Scientist: Which part of the target does the binder cover?

Colleague: The target is a bacterial acetyltransferase, and the covered surface has two characters. One side is a loop crowded with arginines, so it is strongly positive. The other is a strand edge with exposed tryptophan and methionine, flanked by a histidine-bearing loop and a helix that offers acidic, polar and greasy side chains. VH sits mostly on the arginine loop. VL spans the strand and helix and reaches the arginines too.

Scientist: Here are the sequences, numbered sequentially along each chain.
Target: MNANVITADIRYTDWLISHDPHVPAHWVKRCLSAGEYIITLTDAEPAGFLRYSWFWGVIPYMDMIWVIPQYRRRGIGGLLFQRWETAMREQQATQLMTSSVADEKEPQQFHRSNGFREAGAISFGKFQPQSEVFLIKDL
Starting design, VH and VL: VH: EVQLLESGGGLVQPGGSLRLSCAASGFTFSDYIMSWVRQAPGKGLEWVSAINEDGSYTYYADSVKGRFTISRDNSKNTLYLQMNSLRAEDTAVYYCARDDYNGGSDFELWGRGTLVTVSS VL: QSVLTQPPSVSAAPGQKVTISCSGSSSNFLMMEISWYQQLPGTAPKLLIYDNNKRASGIPDRFSGSKSGTSATLGITGLQTGDEADYYCGTSDGSSDSDVFGGGTKLTVL

The two are predicted to dock like this:
């Protein structure tokens, strides 16, 4: 299996709209135009993605990471994260940030294994009944 | 014939160690992602760990990370689980399972299980 | 909550139909592919359904699976006393490469 990690461009718009359902299509296009999607290609086929943004314009914030089923257990999640961290260090970031729903233990474990620590939680009330746990990693 | 057979379970004190083995036969072991799944007495299934086909990537549930190590020897068709710093909550039947349909959690082939009891 | 949620028990008479539900948090559930397992008393689990609605090899068509945006369902028709077992849903989390099982549902055939 030959994996390549790139910053996604408009060629991947339709694939990302169908595989990243947490954001509307116009937001996918916005993120693509800003270079804020990293995607893994395995034998030229998309296998996973990482969408990010800049919290307060200065802290890179991993919004979403996902590997599709047939490519799991092959280190692609780690590869996406490693490429993102490297790119953010090259852009002079000194801290990374991410979050997950408080009752989703598996994403929190992934973040801790990548060196994140818990930094607090926010209740969004009606928007999201479960609290969101925020995590930070100092670079 | 296709089968998985676990061994190495037993009684151990808290803080102790055990090594589980799973012998595979009747199929090409190196073609498959393998997992350990456990079940505490009277409780449900809990995924413990997974290892990919050549052993280059390993995955662990949060409850065992840092204490358990999954490995495989494809020349011996054997999967292993090294369990260290055992706790009472690790008491369970441990199943070896083969992932047949992709992406984890699609375990078509299971062993019969081996019981690990952690008790003072 | 962080696990797949199933009712603890269901019951029905022989020959009837039963459904068993499985729901997770809405954040990633839409992207998850659900499997179903049967565990007869004293035995290892047996895969019934994978990829939401596909029957595993050798599973009769009276077992079926489906998934909506908020839950997955195992359907069993023509209930037999031999179907009395524990049933688990399972999935893989694409954000962490972890597997997750639901808490299980005990089916009683009376």
């Amino acid at each position: 299996m030959n994996a390549n990690v790139i910053t996604a461009d408009i060629r991947y718009t339709d694939w990302l709209i169908s595989h990243d359902p947490h954001v509307p299509a116009h937001w996918v296009k916005r993120c693509l135009s800003a270079g804020e999607y990293i995607i893994t290609l395995t034998d030229a086929e998309p296998a996973g993605f990482l969408r990010y943004s800049w919290f307060w314009g200065v802290i890179p914030y991993m919004d979403m990471i996902w590997v599709i089923p047939q490519y799991r257990r092959r280190g692609i999640g780690g590869l996406l994260f490693q490429r993102w961290e490297t790119a953010m260090r090259e852009q002079q970031a000194t801290q990374l940030m991410t979050s997950s729903v408080a009752d989703e233990k598996e994403p929190q474990q992934f973040h801790r294994s990548n060196g994140f620590r818990e930094a607090g939680a926010i209740s969004f009330g009606k928007f999201q009944p479960q609290s969101e746990v925020f995590l930070i990693k100092d670079l | 014939e296709v089968q998985l057979l676990e061994s190495g379970g037993g009684l151990v004190q808290p803080g102790g160690s055990l090594r589980l083995s799973c012998a595979a036969s009747g199929f090409t072991f190196s073609d498959y992602i393998m997992s350990w799944v456990r079940q505490a007495p009277g409780k449900g299934l809990e995924w413990v760990s997974a290892i990919n086909e050549d052993g280059s990537y390993t995955y662990y549930a949060d409850s065992v990370k840092g204490r358990f190590t999954i490995s495989r020897d494809n020349s011996k068709n054997t999967l292993y689980l090294q369990m260290n710093s055992l706790r009472a909550e690790d008491t369970a039947v441990y199943y070896c399972a083969r992932d047949d349909y992709n992406g984890g959690s699609d375990f078509e082939l299971w062993g019969r299980g081996t019981l690990v009891t952690v008790s003072s | 909550q962080s696990v797949l949620t199933q009712p603890p028990s269901v019951s029905a008479a022989p020959g009837q139909k039963v459904t068993i539900s499985c729901s997770g948090s809405s954040s990633n559930f839409l992207m998850m592919e659900i499997s179903w397992y049967q565990q007869l008393p004293g035995t290892a689990p047996k895969l019934l359904i994978y990829d939401n609605n596909k029957r595993a090899s050798g599973i009769p068509d009276r077992f079926s699976g489906s998934k909506s945006g908020t839950s997955a369902t195992l359907g069993i028709t023509g209930l037999q006393t031999g179907d009395e077992a524990d049933y688990y849903c399972g999935t893989s989390d694409g954000s962490s490469d972890s597997d997750v099982f639901g808490g299980g549902t005990k089916l009683t055939v009376l």

Colleague: Every pose is modelled, and every change in binding is a structure prediction model's judgment of the interface, not a lab result. The starting design is the first template.

Scientist: Take VL G94->D, in CDR-L3. G94 pairs backbone to backbone with the target's V67. What happens?

Colleague: This variant is predicted to bind far worse, so the template stays. The model no longer places D94 confidently, which leaves no new contact to read. A likely reason is that glycine fits closely against the strand, where any side chain, let alone a charged one, is hard to fit.

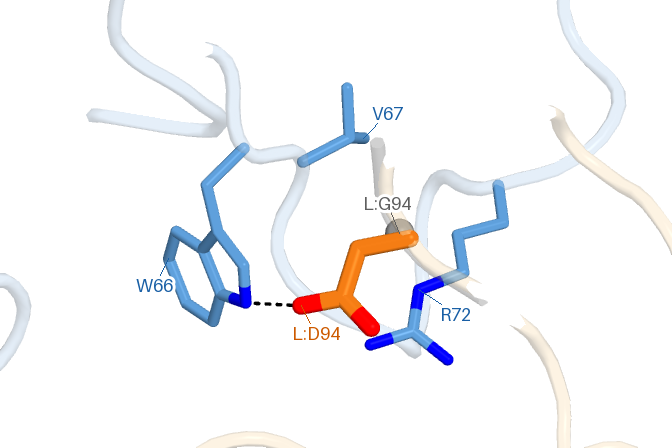
VL G94->D near target W66, V67 and R72, with the old side chain in gray, the new one in orange and the target's residues in blue. In every panel, a dashed line is a polar contact in that particular model; the text follows the consensus of the predictions, so the two can differ.

Scientist: Next, three changes together: VH Y57->S, VH G103->L and VL D97->G. Y57 lies on the target's R74 and G75, G103 only grazes P69 and R72, and D97 holds R73 through a salt bridge and hydrogen bonds.

Colleague: Predicted binding is about the same, and the template is kept. S57 makes only slight contact with R74 and G75, L103 finds nothing steady, and G97 keeps just its backbone hydrogen bond to R73. VL S92 also loses its hydrogen bonds to R72. In exchange, VH D99 forms a salt bridge with R72, VH Y101 hydrogen-bonds R74 and VH W47 reaches R73. Perhaps these gains offset the losses, but the three changes can't be separated.

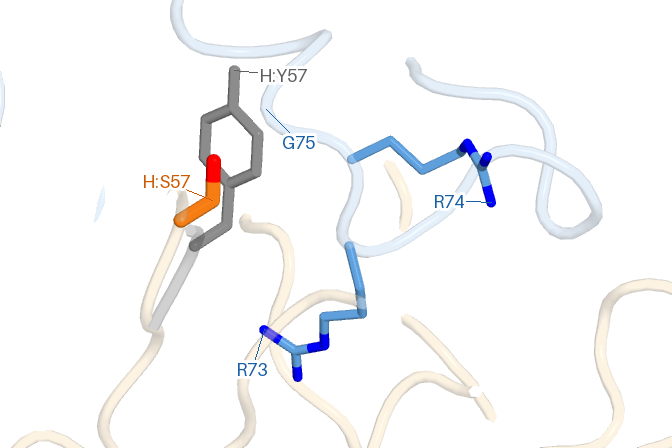
VH Y57->S near target R73, R74 and G75.

Scientist: What about VH Y59->A, in CDR-H2? The Y59 ring rests on R73, and its side chain hydrogen-bonds the backbone of R74 and G75.

Colleague: It is predicted to bind better, and it becomes the new template. That is surprising, because A59 has no steady contact of its own. Around it, VH Y57 now also covers R73, VL D97 lies closer against R73, and VL M31 touches H22, while VL N28 gives up its hydrogen bond to H22. Neighbors may be settling better on the loop, but the contacts don't fully explain the gain.

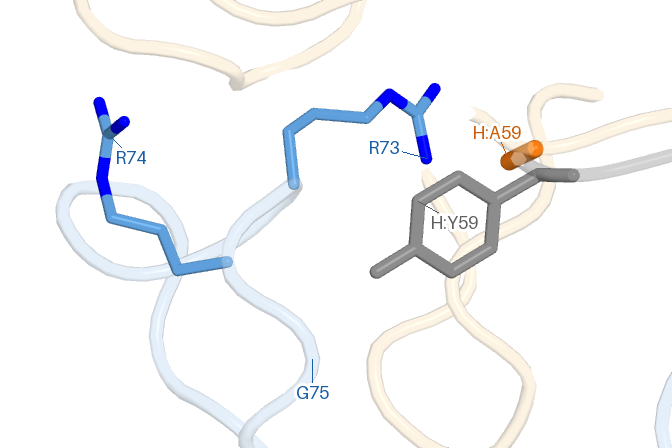
VH Y59->A near target R73, R74 and G75.

Scientist: Now VH Y57->F with VL D97->Y. In this template Y57 covers R73, R74 and G75, and D97 has its salt bridge and hydrogen bonds to R73.

Colleague: The pair is predicted to bind far worse, so the template holds. Neither new residue gets a trustworthy position. Tyrosine at VL 97 can't supply the negative charge that pairs with R73, which may matter, though the VH change could share the blame.

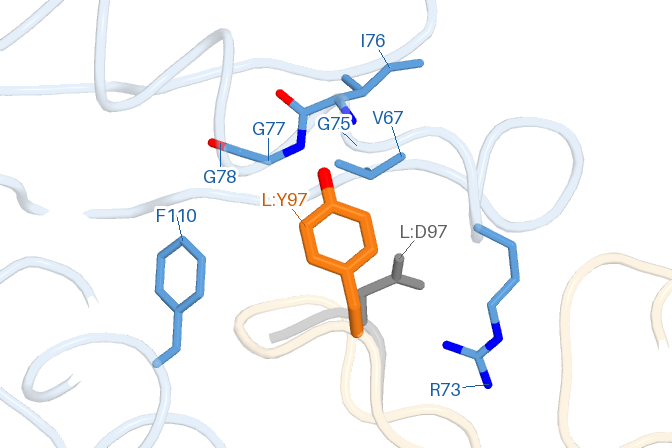
VL D97->Y, laid onto the earlier design's pose, near target V67, R73, G75, I76, G77, G78 and F110.

Scientist: Try VH Y57->L, VL N28->L and VL S96->K. Y57 is on the same arginine loop, N28 lightly touches H22, M64 and W66, and S96 sits against E106 and F110.

Colleague: Again the forecast is far worse, and the template doesn't move. The model offers no reliable placement for any of the three. Lysine could in principle attract E106, so charge alone doesn't account for this, and nothing shows which change does the harm.

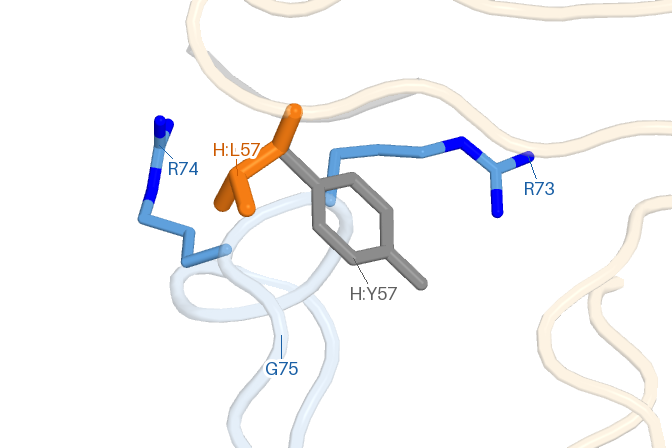
VH Y57->L, laid onto the earlier design's pose, near target R73, R74 and G75.

Scientist: Then VL S96->L by itself, with S96 still against E106 and F110?

Colleague: That variant is predicted to bind worse, and the template remains. L96 actually touches more, adding P107 to E106 and F110, but VL S98 loses its contact with E106. A greasy side chain probably gains little next to a charged glutamate, so extra contact isn't automatically extra affinity, even in prediction.

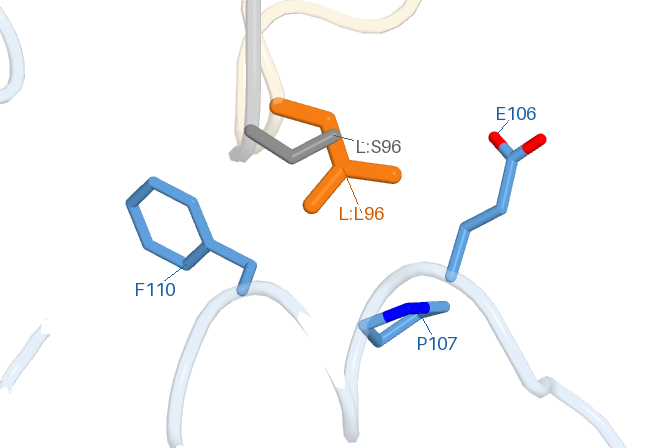
VL S96->L near target E106, P107 and F110.

Scientist: Three more: VH N52->H, VL S27->W and VL N28->S. The N52 side chain hydrogen-bonds the backbone of R73, S27 hydrogen-bonds H22 through its own backbone, and N28 has its light contacts with H22, M64 and W66.

Colleague: Predicted binding drops sharply, to far worse, and the template is unchanged. None of the new residues is placed with confidence. Bulky tryptophan may crowd the histidine loop, but the three changes arrive together, so that stays a guess.

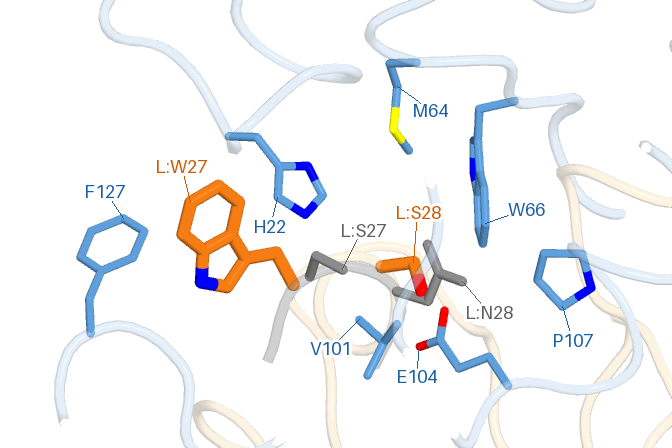
VL S27->W and N28->S near target H22, M64, W66, V101, E104, P107 and F127.

Scientist: How about VH I33->A, VL S27->D and VL L30->V? I33 covers R73, S27 has its backbone bond to H22, and L30 rests on P21.

Colleague: Worse, by prediction, so the template carries on. A33 no longer reaches R73. D27 keeps the backbone bond to H22 and adds one to E104, V30 still rests on P21, and VL N28 regains its hydrogen bond to H22 as M31 leaves that residue. Losing isoleucine's bulk over R73 is one plausible cause, though the variant doesn't isolate it.

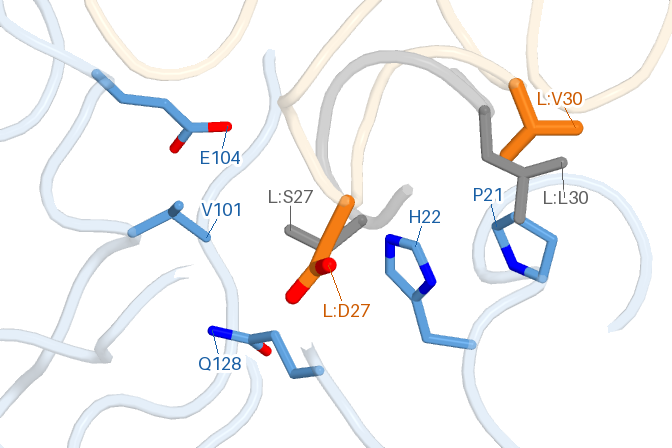
VL S27->D and L30->V near target P21, H22, V101, E104 and Q128.

Scientist: VH N52->D is a single change. N52 still hydrogen-bonds the backbone of R73.

Colleague: This one is also predicted to bind worse, and the template stays put. D52 makes only faint contact with R73, and VL D97 loses its backbone bond and salt bridge there. New links appear: VH S105 to R73, VL N28 to H22, and a salt bridge from VL E33 to R72. They evidently don't compensate. The likely lesson is that a negative charge near an arginine isn't enough if it costs a well-placed polar contact.

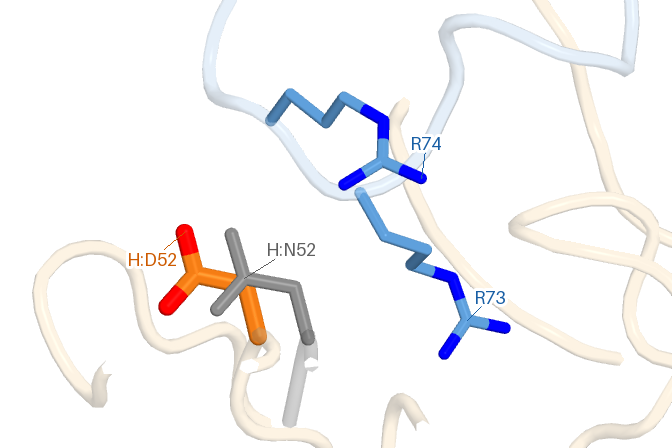
VH N52->D near target R73 and R74.

Scientist: Now VH E53->D, VL S92->N and VL S95->W. E53 has a salt bridge with R74, S92 hydrogen-bonds and covers R72, and S95 sits on I65 and W66.

Colleague: The prediction is worse, and the template is retained. D53 reaches nothing steadily, while N92 repeats the contacts of S92. W95 spreads over W66, E106, P107 and F110, and the start of VL gains hydrogen bonds to K105 and E106. But N52 loses its bond to R73, S96 its contact with E106, and D97 its salt bridge with R73. Aspartate is shorter than glutamate, which probably explains the lost R74 bridge, though not necessarily the whole result.

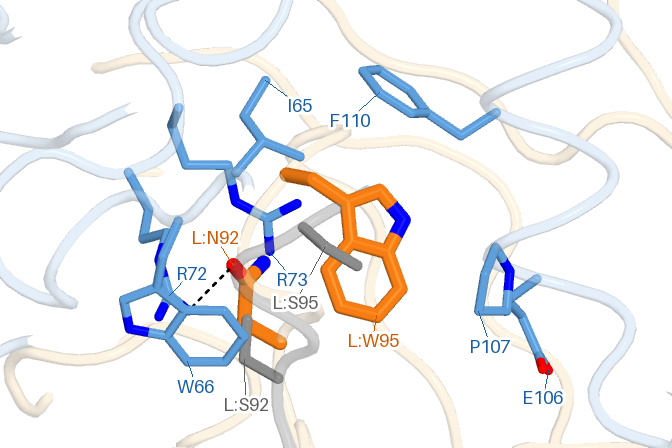
VL S95->W and S92->N near target I65, W66, R72, R73, E106, P107 and F110.

Scientist: And VH G104->A, in CDR-H3, where glycine has no steady contact?

Colleague: No real difference is predicted, so the template is kept. A104 just grazes P69. One methyl group at the margin of the interface has little to gain or lose.

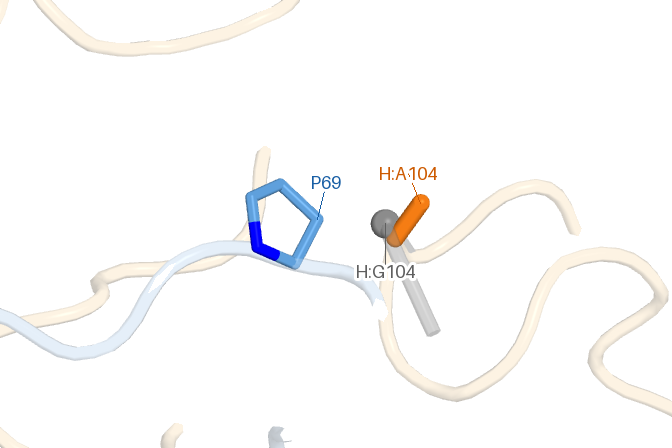
VH G104->A near target P69.

Scientist: Consider VH I33->F with VL D97->Y. I33 is on R73, and D97 holds the same arginine by charge and hydrogen bonds.

Colleague: Far worse is the prediction, and the template survives. Neither residue has a confident position. As with the earlier D97->Y variant, the charge partner of R73 is gone, but here too a second change clouds the reading.

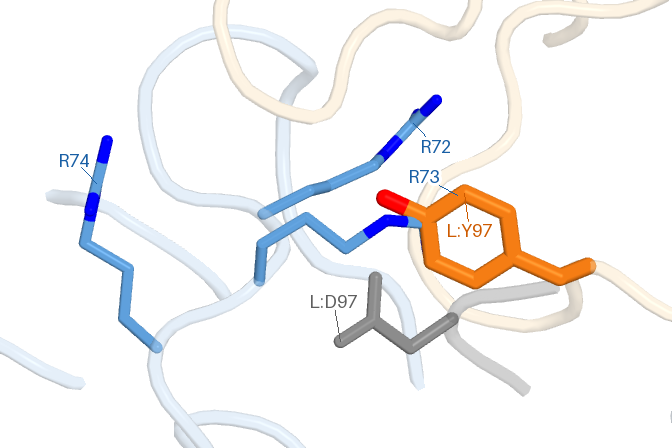
VL D97->Y, laid onto the earlier design's pose, near target R72, R73 and R74.

Scientist: Next, VH S105->G, VL L30->I and VL S92->W. S105 has no steady contact, L30 rests on P21, and S92 hydrogen-bonds and covers R72.

Colleague: This variant is predicted to bind better and becomes the template. W92 gives up the hydrogen bonds but spreads over V67, I68, P69 and R72. I30 stays on P21, and G105 skims R72. Elsewhere, VH I33 extends to R72, VH D99 forms a salt bridge with R72, and VL N28 hydrogen-bonds H22. The broad aromatic ring suits this mix of greasy residues and arginine, I infer, but the trio shares the credit for now.

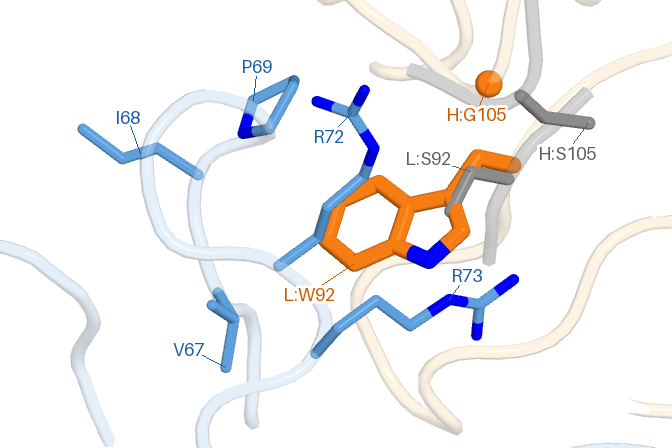
VL S92->W and VH S105->G near target V67, I68, P69, R72 and R73.

Scientist: From there, VH G105->T, VL N28->I and VL W92->N. G105 skims R72, N28 bonds H22 and lies on M64 and W66, and W92 covers its four residues.

Colleague: It is predicted to bind worse, so the template with W92 stands. N92 hydrogen-bonds R72 again but leaves V67, I68 and P69. I28 keeps M64 and W66 without the bond to H22, and T105 touches nothing steadily. VH D99 also loses its salt bridge with R72. The smaller polar residue probably can't replace the ring's coverage, though three changes are mixed here.

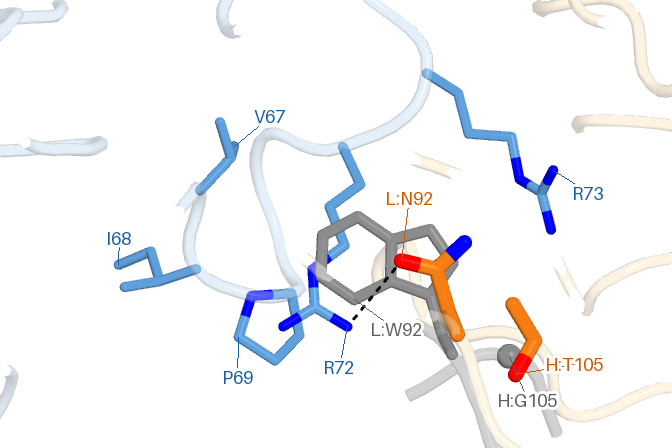
VL W92->N and VH G105->T near target V67, I68, P69, R72 and R73.

Scientist: Can VL W92->Q alone separate them?

Colleague: It does help: the single change is predicted to bind worse, and the template is kept. Q92 hydrogen-bonds and covers R72 but abandons V67, I68 and P69. As in the previous variant, VH I33 lets go of R72, VH N52 no longer lies against R73, and the D99 bridge disappears. So in this template the tryptophan itself matters to the prediction, probably through its wide aromatic surface.

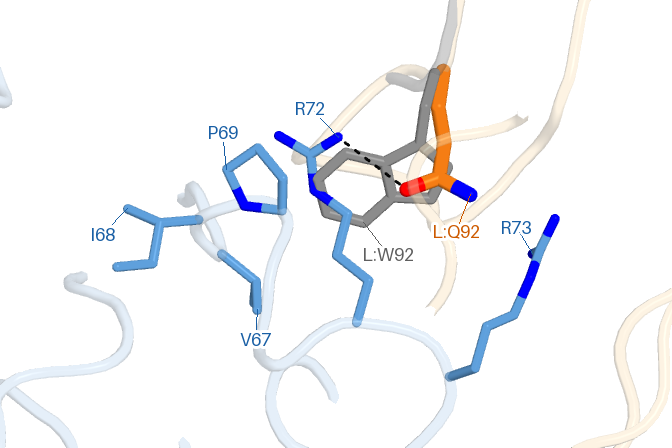
VL W92->Q near target V67, I68, P69, R72 and R73.

Scientist: What about VH A59->Y with VH D106->N? A59 barely meets R73, and D106 has no steady contact.

Colleague: The pair is predicted to bind better and becomes the template. Y59 covers R73 again, and its side chain hydrogen-bonds the backbone of G75. N106 still touches nothing steadily. VH D62 gains a backbone hydrogen bond to E106, VH K65 reaches Q109 and VL S96 reaches P107, while VL S26 and V100 lose contacts with E104 and E106. The ring's return over R73 is a natural explanation, but N106 could contribute. Since Y59->A helped earlier, the value of this position seems to depend on its surroundings.

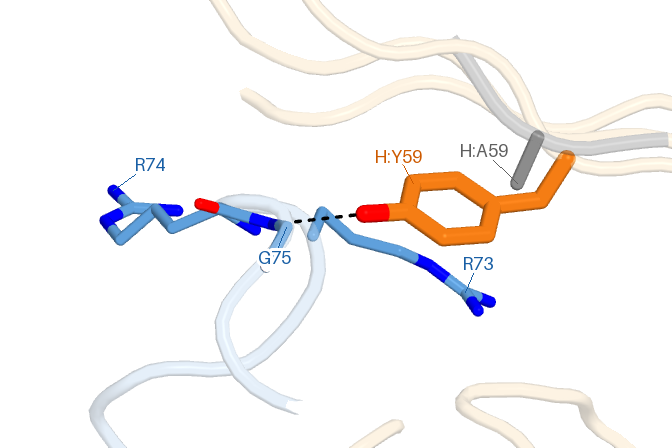
VH A59->Y near target R73, R74 and G75.

Scientist: Which design is the overall best?

Colleague: This last template, predicted to bind far better than the starting design. With Y59 restored, it differs from the start by VH S105->G and D106->N, and VL L30->I and S92->W.
Final design, VH and VL: VH: EVQLLESGGGLVQPGGSLRLSCAASGFTFSDYIMSWVRQAPGKGLEWVSAINEDGSYTYYADSVKGRFTISRDNSKNTLYLQMNSLRAEDTAVYYCARDDYNGGGNFELWGRGTLVTVSS VL: QSVLTQPPSVSAAPGQKVTISCSGSSSNFIMMEISWYQQLPGTAPKLLIYDNNKRASGIPDRFSGSKSGTSATLGITGLQTGDEADYYCGTWDGSSDSDVFGGGTKLTVL

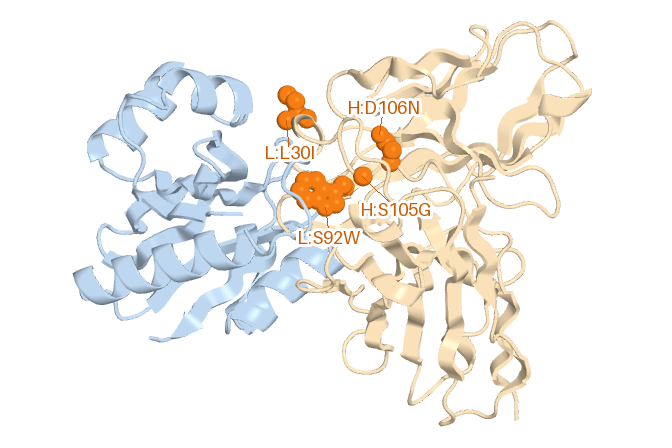
The whole final complex, with the target in pale blue, the binder in pale orange and the side chains that differ from the start as orange spheres.

Scientist: So what does this target want from a binder?

Colleague: The predictions favor a firm grip on the arginine loop, R72 to G75. The clearest evidence comes from single changes. VL 92 wants a broad aromatic, since glutamine falls short of tryptophan. VL 94 wants glycine against V67. VH 52 wants asparagine rather than aspartate, and VL 96 wants a small serine rather than leucine beside E106.

Scientist: And where is the evidence weaker?

Colleague: Wherever changes came together. Aspartate at VL 97 looks valuable for R73: both tyrosine variants fare far worse, yet glycine is tolerated in one combination. Glutamate at VH 53 suits R74, and isoleucine at VH 33 suits R73, though their replacements were never tested alone. VH 57 seems to prefer tyrosine to phenylalanine or leucine, but serine passes in one mixture. At VL 28, polar asparagine can bond H22, and every variant replacing it is predicted to bind worse, always with other changes present. VH 59 remains context-dependent.

Scientist: What is best avoided?

Colleague: Side chains at VL 94, greasy bulk beside E106, and trades that loosen the hold on R73 for new contacts elsewhere. A longer contact list doesn't guarantee a better prediction, and whether any of these designs truly binds is still unknown.